Q: The target is a type II toxin-antitoxin system RelE/ParE family toxin: MSAKRGDRAAPPPRPGGYTLRFATNDAAKGWEELCRLAPANTRAAFDAIESDPCPSPPSSRQHPLKGSLSSAGHNGKTLPQWQYEVTAGGRIWYLPDHDTRTCWIKHAGTGHPKATD

The starting minibinder is: QYYDEDDEDDEQDQRDRLEFAELAAQALKEDPDDEDAGFMYRDVIARMSRRQAARAVQRLSPEQKQAILDFFRDNGDYETLRFLQRLIAEAR

In silico complex, binder last:
Amino acid sequence: MSAKRGDRAAPPPRPGGYTLRFATNDAAKGWEELCRLAPANTRAAFDAIESDPCPSPPSSRQHPLKGSLSSAGHNGKTLPQWQYEVTAGGRIWYLPDHDTRTCWIKHAGTGHPKATD
Amino acid sequence: QYYDEDDEDDEQDQRDRLEFAELAAQALKEDPDDEDAGFMYRDVIARMSRRQAARAVQRLSPEQKQAILDFFRDNGDYETLRFLQRLIAEAR
């Protein structure tokens, strides 16, 4: 869907970089929560995913998921599923699609327990 | 403390949440030490209304239910544990 009045403008992808897009509305909401909670770390996550979504070797911060989470579907494709650890509890799960150079953000969240409030 | 309000999200959002919650619970059943799956399960449940959360728990197998309870007990998140225990008891 095209950008709307009031949306935060996003920069274009860097040359050779991946486009980050939200696969779900909840991922978009969670991304905004991460931006508020941890702006510097979330910016680092954006930059890392944009520039090298599937680093080799993976790191403790950025790696493929395992088991039944190792892949997920998007628009009729099955794609590998990766994680970026934004904070101790905050996570982004994304699906790199190398054919379209797009990373679909499947989930984003802060990981903070409800009970901390 | 999270309030239940009638969900303004569309049906696709509700389906995505239910599917994701089931996948995270299944991952915890496969590997009880998978902190990533556990934290993501908590994030998804927190986005649900009380009715959605009850439905999500109701769809889980007994083994999946035990896996999520074990995770939050072992992680020391007793408020989430108690919340899930109530949903399981009410779902029957």

A: All structures and outcomes here are predicted rather than measured, and real binding may differ.

Q: What does A27I+R42F do? Binder A27 rests against target L69, while R42 grazes target G111 and H112.

A: The modelled interface deteriorates. I27 keeps its contact and F42 settles against G111 and H112, but binder E30 loses its hydrogen bonds to target S68, perhaps displaced by the bulkier isoleucine nearby.

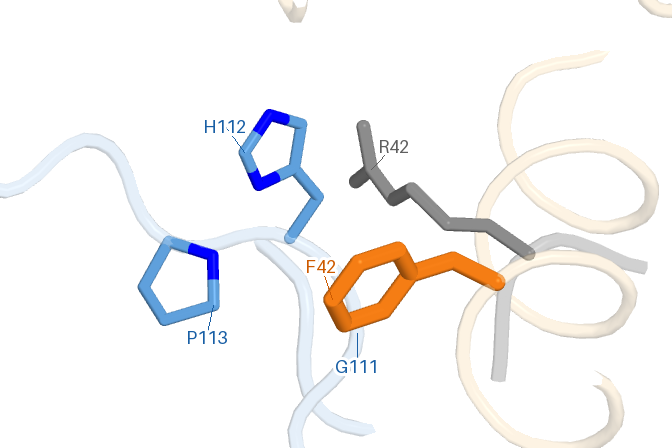
R42F beside target G111, H112 and P113, with the old side chain gray, the new one orange and target residues blue. Here and below, any dashes link polar atoms that lie close in one sampled model; the text goes by what most predictions agree on, which may be fewer bonds.

Q: And D34Y+M40W+E79I? M40 lies against target R91, W93 and H107, D34 skims target K66, and E79 has no steady partner.

A: The modelled interface is about the same. Y34 hydrogen-bonds to K66's backbone and W40 extends to target A108 and G109, but binder D43 loses target G109 and G111, possibly cancelling the gains.

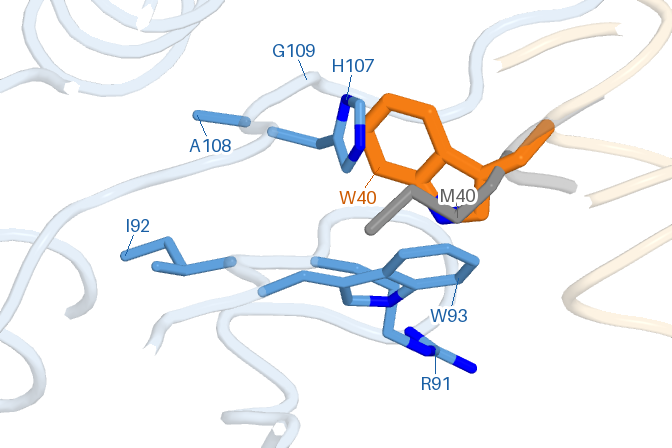
M40W among target R91, W93, H107 and G109.

Q: What about D36E+D43P? D36 hydrogen-bonds to target Q83 and salt-bridges to target R91; D43 hydrogen-bonds to the target's G111 backbone.

A: This pair makes the modelled interface deteriorate. The salt bridge survives, but both hydrogen bonds vanish. Glutamate may be too long, and proline has no polar side chain to offer.

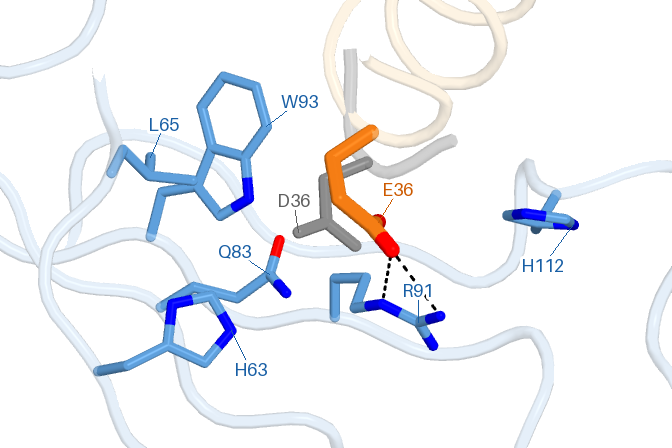
D36E near target Q83 and R91.

Q: How does E8D+L23Q+F39L fare? E8 has no steady contact, L23 brushes target S68 and L69, and F39 brushes target A88, G89 and R91.

A: The modelled interface improves, and this becomes the working design. Q23 leans on L69, while L39 only grazes R91. These small shifts do not clearly explain the gain.

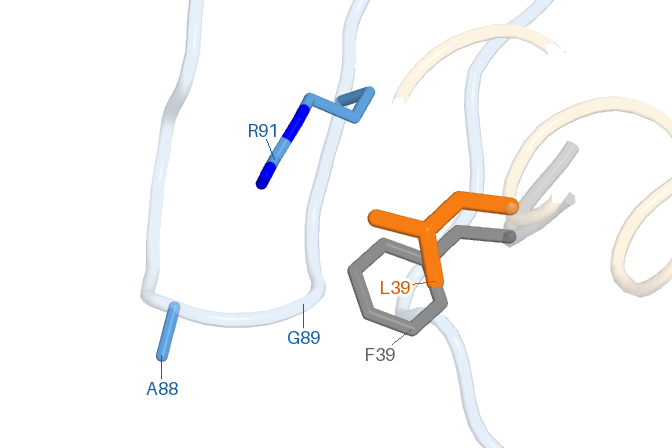
F39L beside target A88, G89 and R91.

Q: What follows from A24T+E35R+M40V? A24 skims target L69, E35 lacks a partner, and M40 now meets target L69 and W93.

A: The modelled interface improves, so all three join the working design. T24 reaches W93, V40 fits against target R91, W93 and H107, and R35 sits near R91 despite their like charges. Compact, branched side chains may suit the surface around W93.

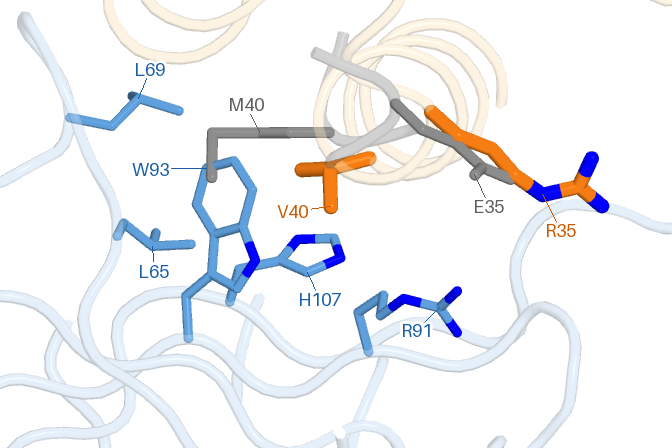
M40V and E35R near target R91, W93 and H107.

Q: And L39T+T80H? L39 now rests on target G89, and T80, in helix 5, has no lasting contact.

A: Little changes in the modelled interface. H80 meets target P113, perhaps offsetting T39's looser contact and binder R47's lost hydrogen bond to target A108.

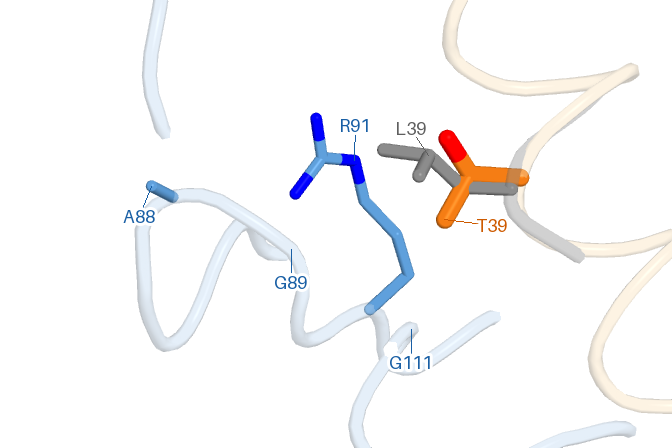
L39T beside target G89 and G111.

Q: What happens with T24A+D34N? T24, in helix 1, touches target W93, and D34 grazes target K66.

A: The modelled interface deteriorates. Alanine no longer reaches W93, and N34 merely brushes target L69. Lost packing is the likelier cause, though the trial does not isolate it.

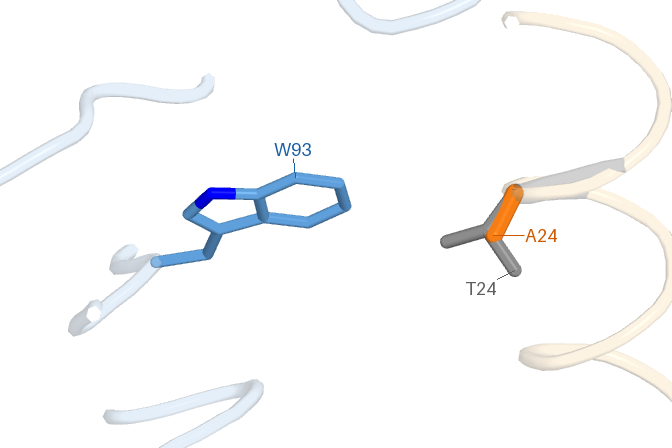
T24A next to target W93.

Q: What of D13H+D36L+L39Y? D13 hydrogen-bonds to target N25, D36 pairs with target Q83 and R91, and L39 contacts target G89.

A: The modelled interface deteriorates sharply, and the binder shifts position. L36 lies against target R91 and W93, and Y39 against target G111 and P113, while H13 makes only glancing contact. Both aspartates' polar bonds are gone, and these probably help align the binder.

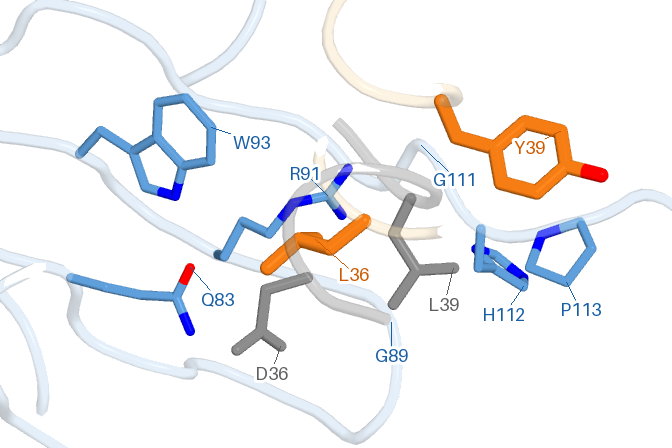
D36L and L39Y among target Q83, R91, W93 and P113.

Q: And A37I+L39Y? A37 lightly touches target L69 and W93, and L39 sits on target G89.

A: The modelled interface holds roughly level. I37 meets L69 and Y39 moves to target H112. Tyrosine seems tolerable here, which points to D13H or D36L in the previous trial.

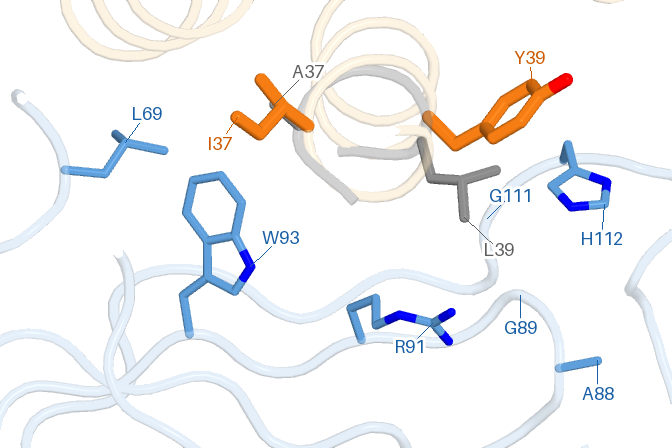
L39Y and A37I near target L69, G89 and H112.

Q: How about Q23R+K65R? Q23 now only skims target L69, and K65 has no steady contact.

A: There is no real change in the modelled interface. R23 hydrogen-bonds to the target backbone at S68 and S71, but the cost of ordering a flexible arginine may absorb that benefit.

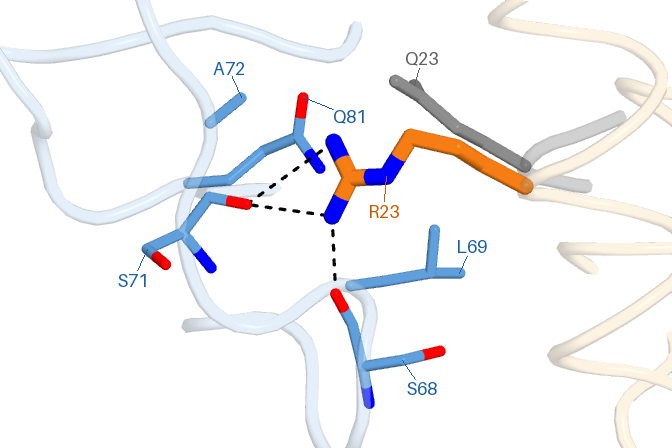
Q23R beside target S68, L69 and S71.

Q: What does D31Q+V40L do? D31 forms a salt bridge with target K66, and V40 nestles against target R91, W93 and H107.

A: The modelled interface deteriorates badly. Neutral Q31 loses the bridge, and L40 loses R91, while binder D36 and L39 also shed packing. Either the missing charge or leucine's shape could be responsible.

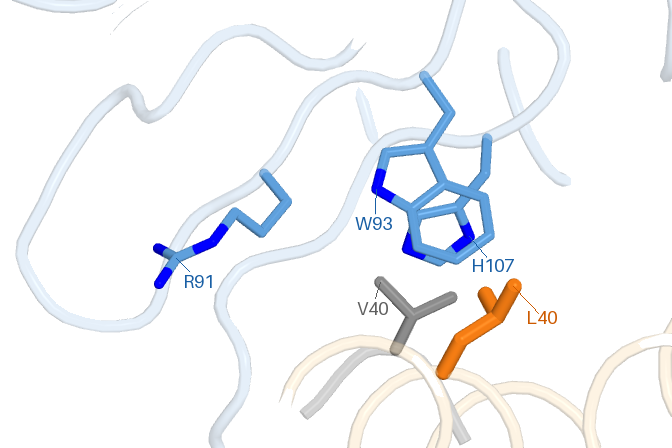
V40L among target R91, W93 and H107.

Q: And D6N+F20L? D6 has no stable partner; F20 lies against target W93, K106 and H107.

A: Here the modelled interface improves, and the working design takes both substitutions. L20 keeps W93 and H107, N6 stays unengaged, and binder R17 regains packing against target D26. The smaller leucine may let helix 1 seat more comfortably.

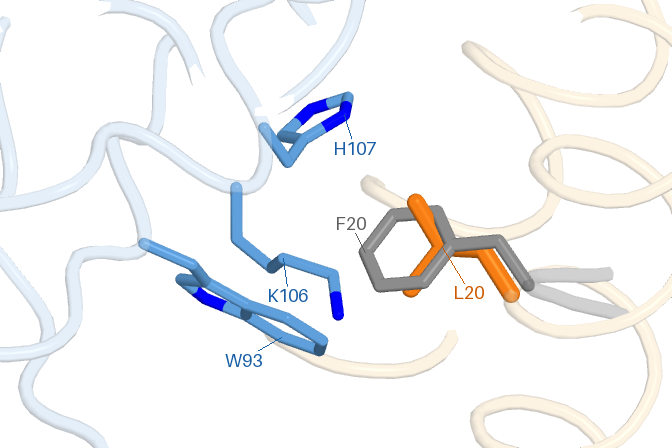
F20L beside target W93, K106 and H107.

Q: What about reverting with L20F+R35E+V40M? L20 and V40 share target W93 and H107, and R35 hydrogen-bonds to the target's A88 backbone.

A: The modelled interface stays much the same. F20 and M40 cover the same residues, while E35 loses contact. The patch appears to accept several hydrophobic combinations, so the earlier gains may depend on context.

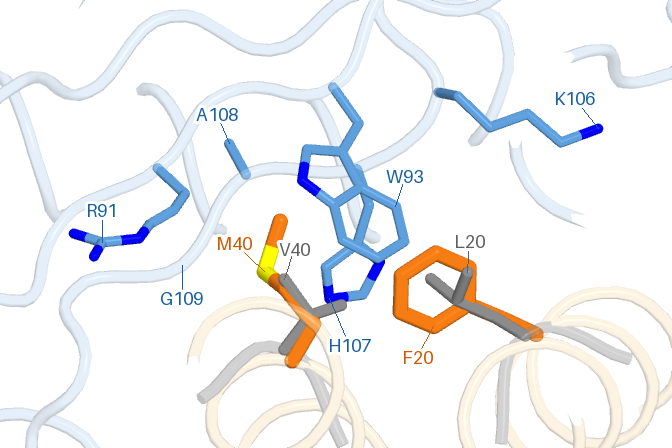
V40M and L20F near target R91, W93 and H107.

Q: How does R17Y+R47T+E79Q fare? R17 salt-bridges to target D26, R47 bonds with target E33 and the A108 backbone, and E79 is unengaged.

A: The modelled interface deteriorates greatly. Y17 and T47 both touch D26, with Y17 hydrogen-bonding to its backbone, and Q79 grazes the target's tail. Both salt bridges disappear, suggesting that this acidic helix favors positive partners.

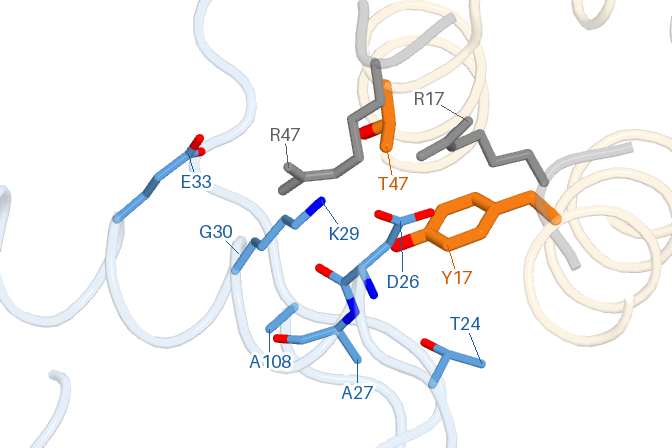
R17Y and R47T near target D26, E33 and A108.

Q: And E30N+V40Q+D43Q? E30 hydrogen-bonds to target S68, V40 contacts target R91, W93 and H107, and D43 hydrogen-bonds to target H107 and G111.

A: A large deterioration of the modelled interface follows. The shorter N30 loses its bonds, Q43 keeps the G111 bond, and Q40 takes over the one to H107. Releasing S68 and placing a polar amide against W93 may both be costly.

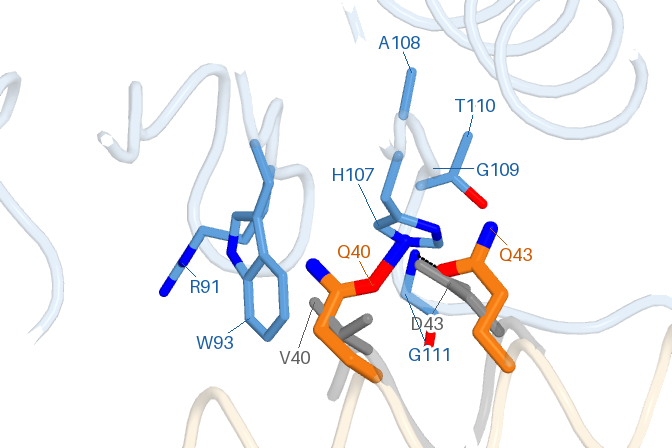
D43Q and V40Q among target W93, H107 and G111.

Q: What comes of D16P+T24I+E79K? D16 rests on target T24, binder T24 on target W93, and E79 has no partner.

A: The modelled interface is essentially unchanged. P16 and I24 preserve those contacts, suggesting that packing matters more than polarity there, and K79 brushes target T116. Binder R47 trades its bridge to target E33 for a hydrogen bond to target H107.

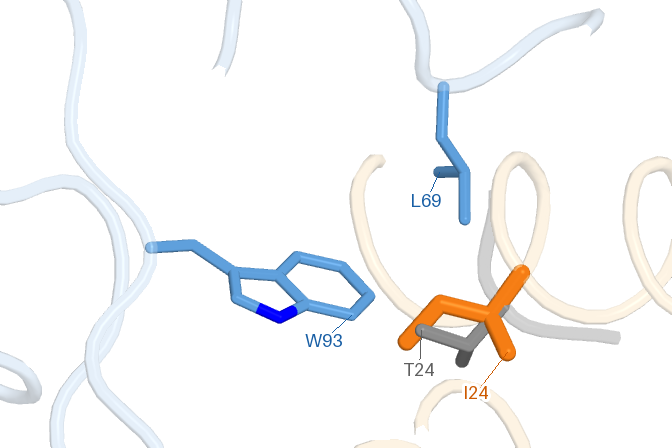
T24I beside target L69 and W93.

Q: And D16L+L39F+R47M? D16 touches target T24, L39 touches target G89, and R47 links target D26, E33 and A108.

A: The modelled interface deteriorates. L16 keeps its contact and F39 adds target R91 and G111. M47 lies against target D26 and K29 but cannot make arginine's salt bridge or hydrogen bond, the likeliest reason for the decline.

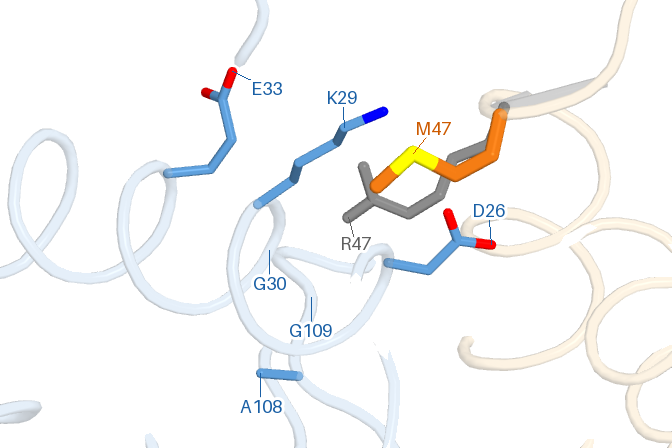
R47M near target D26, K29, E33 and A108.

Q: Which design is best overall?

A: It carries D6N+E8D+F20L+L23Q+A24T+E35R+F39L+M40V, and its modelled interface is confidently predicted and much improved over the start: QYYDENDDDDEQDQRDRLELAEQTAQALKEDPDDRDAGLVYRDVIARMSRRQAARAVQRLSPEQKQAILDFFRDNGDYETLRFLQRLIAEAR

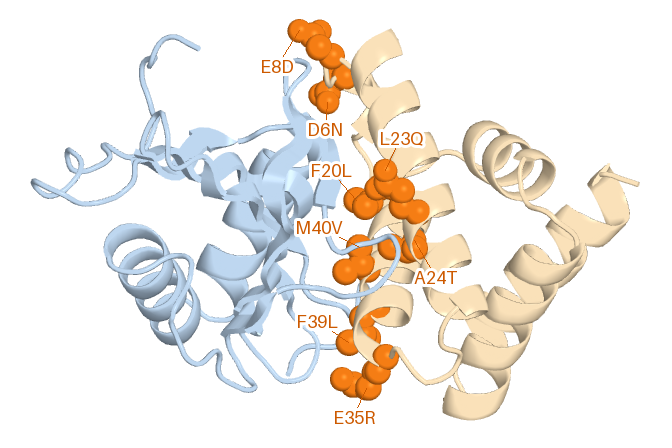
The final complex, with the target pale blue, the binder pale orange and substituted side chains as orange spheres.

Q: What does this target want from a binder?

A: The predictions favor hydrophobic side chains at binder positions 20 and 40, against target W93 and H107, with threonine or isoleucine at 24 to reach W93. Around that patch they favor polar partners: binder R17 and R47 for target D26 and E33, binder D36 for target Q83 and R91, and binder D13, E30 and D43 for target N25, S68 and G111, respectively. Binder positions 16, 23 and 39 look more permissive.

The predictions argue against removing those charged side chains or binder D31, shrinking position 24 to alanine, or putting leucine or glutamine at 40, although each such substitution comes paired with others. Extra bulk and extra contacts alone do not reliably improve the modelled interface.